# Side-chain changes in a nanobody modelled against an Arenimonas TnsA-domain protein

A tryptophan on a β-strand anchored the modelled nanobody site on the target, a TnsA endonuclease N-terminal domain-containing protein from Arenimonas. All structures and effects on binding were computed, and none was tested by experiment.

Target sequence: MPVESDLEAHAIAFFSRHAGLVAIHAQPFTLRYADDQGVHRYTPDFLVVYDRVTRAIVRLGFRRWTVVEIKSKSMLDRDPDAVSRRLAAVRRLLGFATVVLTECQLRTGRARP

Starting nanobody: AVQLQASGGGFVQPGGSLRLSCAASGFTSSSYDMGWFRQAPGKEREFVSAILRIIGFPYYADSVKGRFTISRDNSKNTVYLQMNSLRAEDTATYYCAAIDNASSDSGNIEDAEYWGQGTQVTVSS

The predicted pose of the binder on its target:
């Protein structure tokens, strides 16, 4: 909670540094989806909207409207498949681009593949 | 056959209003992010507004925010752009598009799955 909420504040600054920002929606909706493990609920950290994306931010996986999950690297490393499954559901069901950001991207302003 | 039919363009004085319509056939428009784009002669096509699939969030370019309103009527499979307080700088051909945002290689507007024919908007005194 405290580490991720600090990262979320840094994420807003990160989104704002790139040209074309139109909107940032914190916790924009809750997606309900089912898989072989049951019914799940997922509320993304952000939906970020750009009216034009730069080459740099496209390399991070951003498109004009992008669901962004903020996670510390240590939390991501504990269960990377859980984040991946939630974001795959977003892509399949809603057609949004999806991006995960950690302190590695937010501190330097660059993504790592 | 998939078609997007844009209409409602015309000639209007500065400060005037127009309402554009984009009627979709051959597909369900609420299954796509639907957008309006415009291109003035000698300029690149630019984003004007979009309304997102399912959740229906509307978005606007800064140049039109507060003056233009996008909406969707699913019963008519139609997207609208209400344009108020028109300026000479709004003169352009306006295009409606069905966008496939997640599969775009560039992340730019040119990656729409379907484009409509344009409708001309001319704002002049």
């Amino acid at each position: 909670m405290p580490v991720e909420s600090d990262l979320e504040a840094h994420a807003i600054a990160f989104f704002s540094r790139h040209a074309g920002l139109v909107a940032i929606h914190a916790q924009p909706f809750t997606l309900r989806y089912a898989d072989d493990q049951g019914v799940h609920r997922y509320t993304p950290d952000f939906l970020v909207v750009y009216d034009r994306v730069t080459r740099a931010i496209v390399r991070l996986g951003f498109r004009r409207w992008t669901v962004v999950e903020i996670k510390s690297k240590s939390m991501l490393d504990r269960d990377p498949d859980a984040v991946s499954r939630r974001l795959a559901a977003v892509r399949r069901l809603l057609g949004f681009a999806t991006v995960v950001l950690t302190e590695c991207q937010l501190r330097t302003g660059r993504a790592r593949p | 056959a998939v078609q997007l039919q844009a209409s409602g363009g015309g000639f209007v004085q500065p400060g005037g209003s127009l309402r554009l319509s984009c009627a979709a056939s051959g597909f369900t428009s609420s299954s796509y992010d639907m957008g309006w784009f415009r291109q003035a002669p000698g300029k690149e096509r630019e984003f004007v507004s979009a309304i997102l699939r399912i959740i229906g969030f509307p978005y606007y370019a800064d140049s039109v925010k507060g003056r233009f309103t996008i909406s969707r009527d699913n019963s008519k499979n139609t997207v609208y752009l209400q344009m108020n307080s028109l300026r000479a700088e709004d003169t352009a051909t306006y295009y409606c598009a069905a966008i496939d945002n997640a599969s775009s290689d560039s992340g730019n507007i040119e990656d729409a799955e379907y484009w409509g024919q344009g409708t001309q908007v001319t704002v002049s005194s």

Numbering ran sequentially along each chain, without an antibody scheme. Target W65 was surrounded by binder D33 (CDR1), A50 and L52 (CDR2), and I99 and N101 (CDR3). CDR2 also covered a hydrophobic patch formed by target F29, L47, L94 and F96. Each candidate was compared with the baseline, the best design at that point.

## I55→Y

The CDR2 change I55→Y was expected to hurt binding. Isoleucine had rested against target F29 and F96, whereas the variant could not be placed reliably. The larger ring may have been hard to accommodate in this version of the loop.

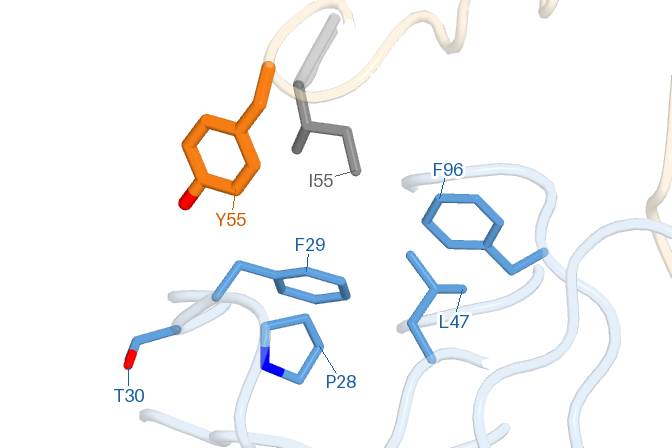
I55→Y near target F29, L47 and F96, with the old side chain gray, the new one orange and target residues blue. These views use one predicted model apiece and draw its polar contacts as dashes; only those that persist from model to model count as bonds in the text.

## N101→D

In CDR3, N101→D was also expected to hurt. Asparagine had hydrogen-bonded to the backbone of target R64 and W65. Aspartate adds charge and lacks the amide donor, but without a dependable pose the cause remained open.

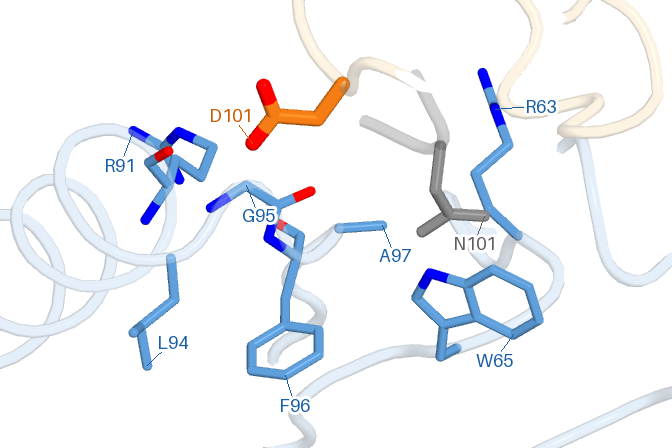
N101→D overlaid on the baseline pose, near target R63, W65 and G95.

## L52→S + I55→Y

Pairing L52→S with I55→Y was expected to hurt. Both original side chains had touched target F96, with leucine also meeting target W65. The variant's position was uncertain, and the effect of serine could not be separated from that of tyrosine.

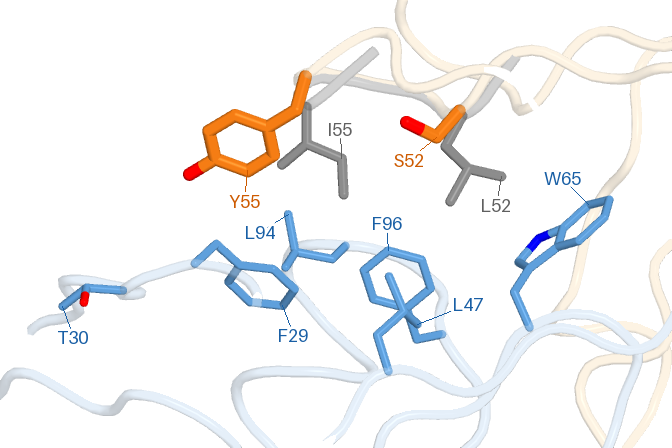
L52→S + I55→Y overlaid on the baseline pose, near target F29, W65 and F96.

## I55→Y + N101→D

Together, I55→Y + N101→D were expected to hurt, as each had been alone. They altered a hydrophobic contact in CDR2 and a backbone-binding residue in CDR3, and no convincing complex emerged.

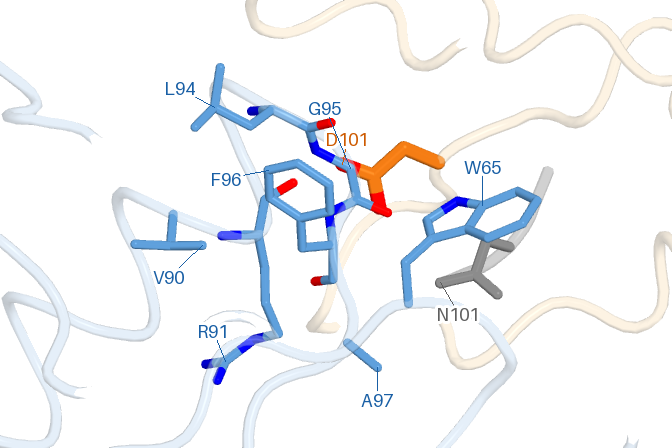
N101→D overlaid on the baseline pose, near target W65, G95 and F96.

## I54→S + I55→Y + N101→D

The candidate I54→S + I55→Y + N101→D was expected to hurt. It additionally replaced the CDR2 isoleucine lying against target L94 with a small polar residue. Its new contacts could not be established.

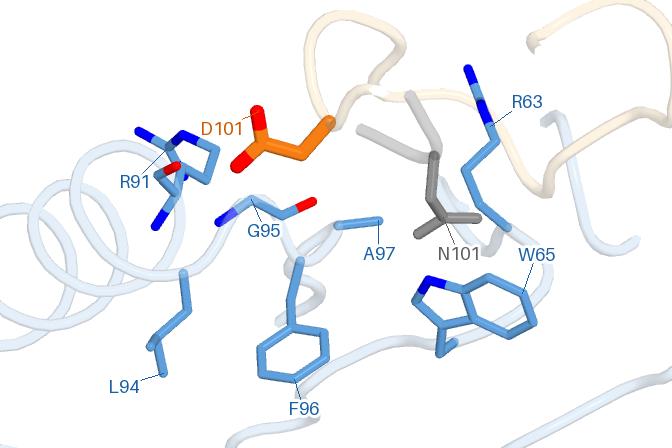
N101→D overlaid on the baseline pose, near target R63, W65 and L94.

## I54→S

On its own, I54→S was expected to hurt. No reliable pose was found, suggesting that the starting loop depended on isoleucine's nonpolar contact with L94, on a target helix.

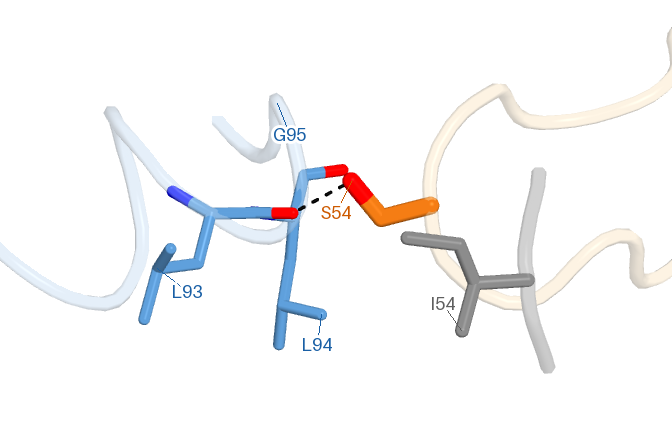
I54→S beside target L93, L94 and G95.

## I55→Y + P58→T

The combination I55→Y + P58→T was expected to help, and it replaced the starting design as the baseline. Tyrosine kept the contact with target F29 and exchanged target F96 for L94. Neither proline nor threonine at binder position 58 touched the target consistently. Because tyrosine alone had been unfavorable, P58→T made the difference, perhaps by freeing the CDR2 backbone to seat the ring.

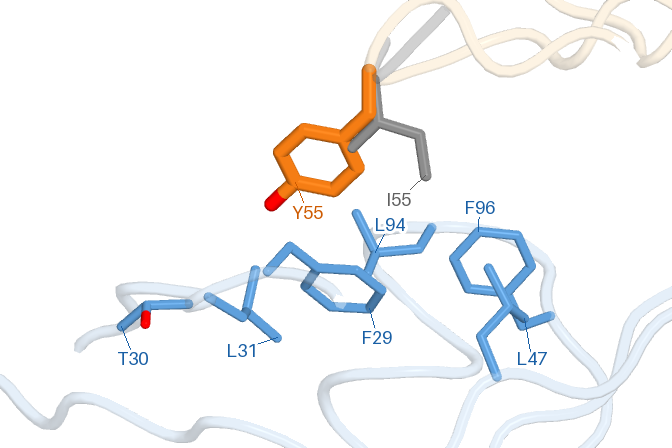
I55→Y among target F29, L94 and F96.

## I54→S

On this baseline, I54→S was expected to help and was carried forward. Serine still touched target L94, but also hydrogen-bonded to its backbone and reached target F96. Binder R53 gained contact with target L94, and binder N101 bonded to the backbone of target G95. The altered CDR2 probably let a small hydroxyl-bearing residue approach the helix in a way the starting loop had not.

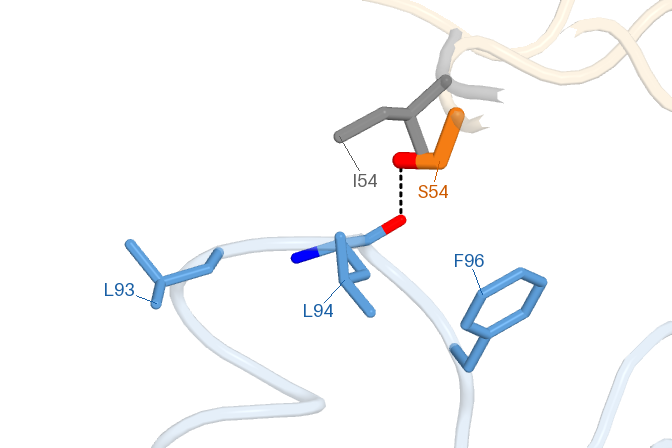
I54→S beside target L93, L94 and F96.

## L52→S + Y55→G + N101→P

The changes L52→S + Y55→G + N101→P were expected to hurt greatly, and left the pose unresolved. Glycine removed the ring against target F29 and L94, serine shortened a neighbor of target W65, and proline lacked asparagine's hydrogen-bonding amide. Any of these could have contributed.

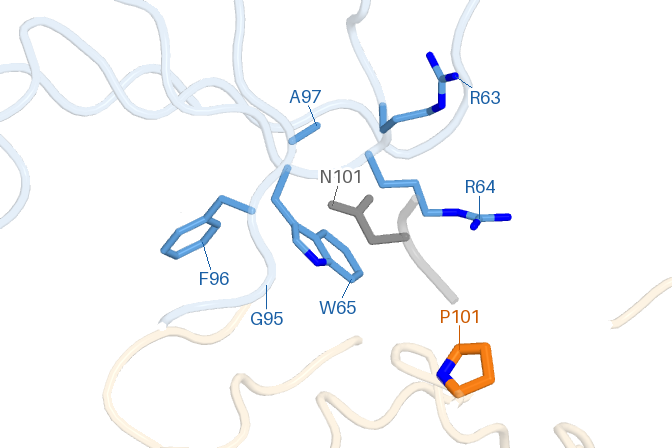
N101→P overlaid on the baseline pose, near target R64, W65 and G95.

## S54→E + F57→W + Y59→V

Within CDR2, S54→E + F57→W + Y59→V was expected to hurt severely. Binder F57 had contacted target F29, L47 and F96, while binder Y59 had covered target V22, A23 and V49 and hydrogen-bonded to target H25. With no trustworthy pose, charge beside target L94, crowding by tryptophan and loss of the tyrosine ring all remained possible causes.

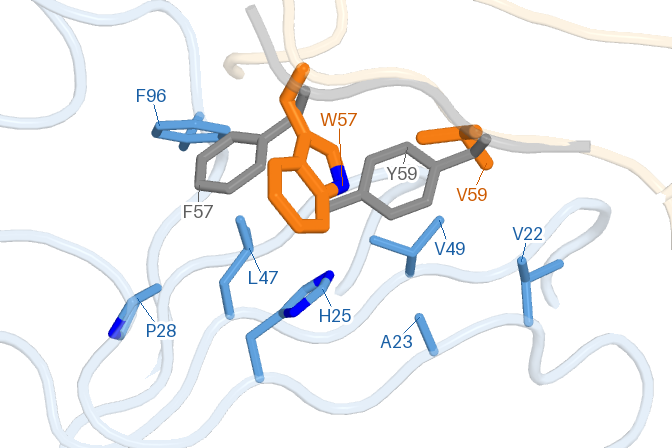
F57→W + Y59→V overlaid on the baseline pose, near target H25, L47 and V49.

## N101→D

With the revised CDR2, N101→D was expected to hurt substantially. Aspartate kept the bond to the target R64 backbone and touched target R63, but lost the bonds to target W65 and G95 and the packing against the tryptophan. A new contact between binder A102 and target A97 apparently did not compensate.

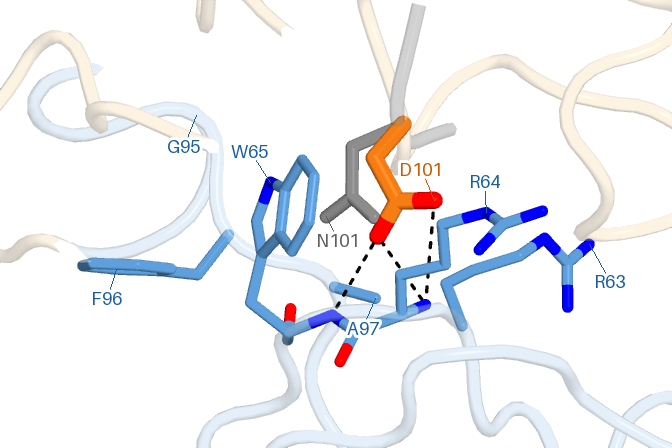
N101→D among target R63, R64, W65 and G95.

## Y55→S + I109→Q

The pair Y55→S + I109→Q was expected to hurt markedly, and gave no reliable placement. Tyrosine had bridged target F29 and L94, whereas the CDR3 isoleucine had only grazed target R64. Losing the ring seemed the likelier cause, although it was not isolated.

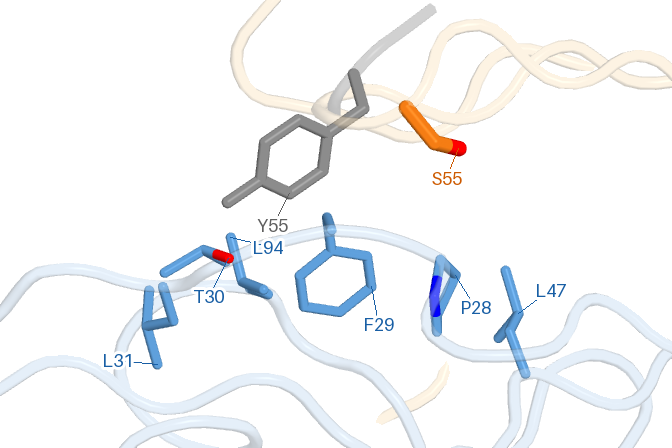
Y55→S near target F29, L47 and L94.

## Y59→H + G107→D + E110→T

Combining Y59→H + G107→D + E110→T was expected to hurt considerably. Histidine stayed against target H25 and V49, but lost tyrosine's hydrogen bond and its reach to target V22 and A23. The two CDR3 positions made marginal contact at most, before or after, so the smaller ring plausibly contributed.

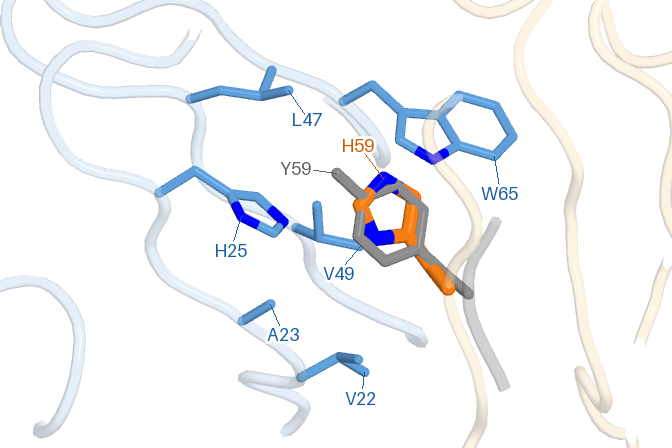
Y59→H near target V22, A23, H25 and V49.

## L52→S + N101→D + I109→L

The candidate L52→S + N101→D + I109→L was expected to help greatly and became the baseline. Serine preserved the contacts with target W65 and F96. Aspartate lay against target R63, R64 and W65 and bonded to the backbone of the latter two, though not to target G95. Leucine settled against target R64, which isoleucine had only brushed.

Binder F57 gained contact with target H25 and a backbone hydrogen bond to target W65, while binder D33 lost its bond to that tryptophan and binder F47 left target D51. A smaller residue 52 may have allowed a repacking that suited aspartate, but no single change could be credited.

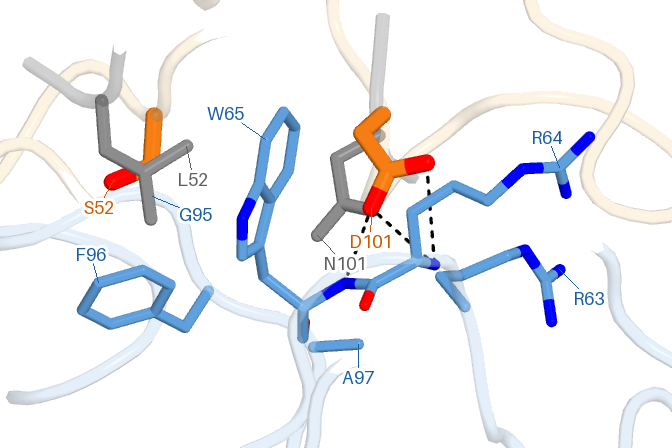
L52→S + N101→D around target R64, W65 and F96.

## D33→T + S52→Y + G107→Y

Spanning all three CDRs, D33→T + S52→Y + G107→Y was expected to hurt severely. Binder D33 and S52 had flanked target W65, and binder G107 had made a backbone hydrogen bond to target R64. Two bulky rings may have crowded these sites, though the pose was too uncertain to tell.

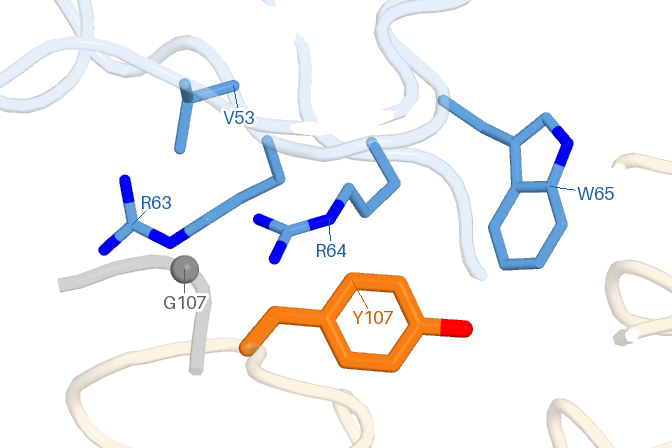
G107→Y overlaid on the baseline pose, near target V53, R63 and R64.

## D101→L + G107→P

In CDR3, D101→L + G107→P was expected to hurt badly, with no dependable complex. Leucine's side chain could not reproduce aspartate's bonds to the target backbone. Proline, rigid and lacking a backbone NH, may have disrupted glycine's bond to target R64.

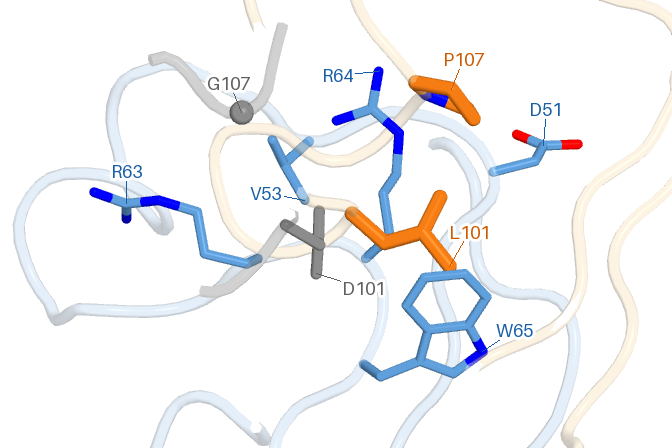
D101→L + G107→P overlaid on the baseline pose, near target R63, R64 and W65.

## S54→G + D101→N + A102→S

The changes S54→G + D101→N + A102→S were expected to hurt greatly. Glycine removed the hydroxyl facing target L94, asparagine removed the charge near target R63 and R64, and serine added polarity where alanine had met target F96 and A97. The unresolved pose left their separate roles unknown.

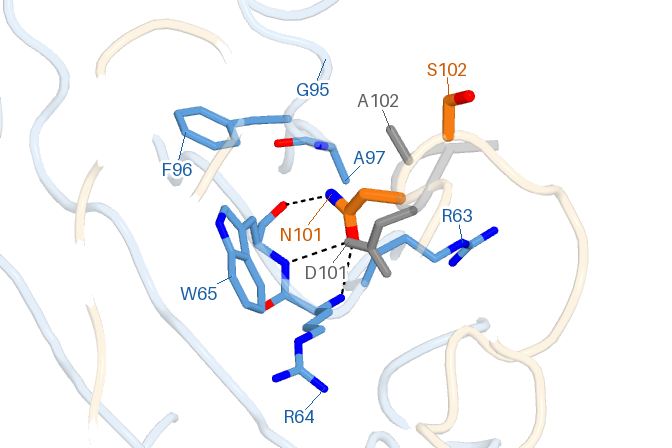
D101→N + A102→S near target R64, W65, F96 and A97.

## L52→S + I54→S + I55→Y + P58→T + N101→D + I109→L

The best design carried these six changes, which together were expected to help greatly relative to the start. Its interface was predicted with confidence, although framework D62 of the binder lay near the like-charged target D51.

Final nanobody: AVQLQASGGGFVQPGGSLRLSCAASGFTSSSYDMGWFRQAPGKEREFVSAISRSYGFTYYADSVKGRFTISRDNSKNTVYLQMNSLRAEDTATYYCAAIDDASSDSGNLEDAEYWGQGTQVTVSS

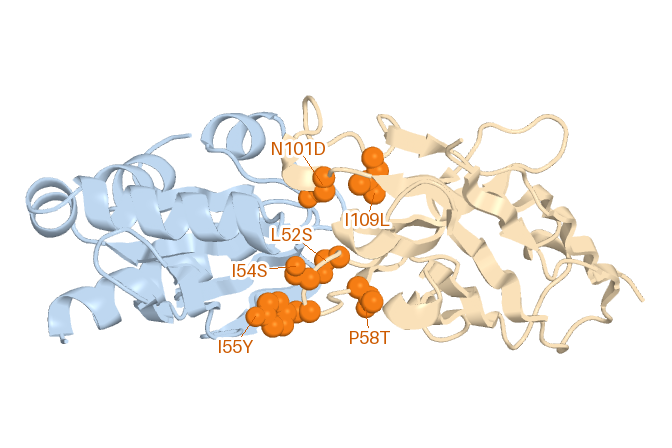
The final complex, with the target pale blue, the binder pale orange and changed side chains as orange spheres.

## What the predictions favored

The predictions favored aromatic CDR2 residues over the target's hydrophobic surface: binder Y55 on target F29 and L94, binder F57 on target H25, F29, L47 and F96, and binder Y59 on target V22, V49 and W65, with a hydrogen bond to target R64. Small binder residues suited the closer approaches, with A50 and S52 at the tryptophan, S54 bonding to the helix backbone and A102 beside target F96. Along target R63 to W65, the preferred CDR3 supplied hydrogen bonds from D101, S104 and G107, and nonpolar packing from L109.

Candidates that shrank binder residues 55 or 59, put leucine or proline at 101, enlarged 52 or replaced G107 were disfavored, although each carried other changes. Several preferences depended on context: binder Y55 was favored only with T58, S54 only after both, and D101 only alongside S52 and L109.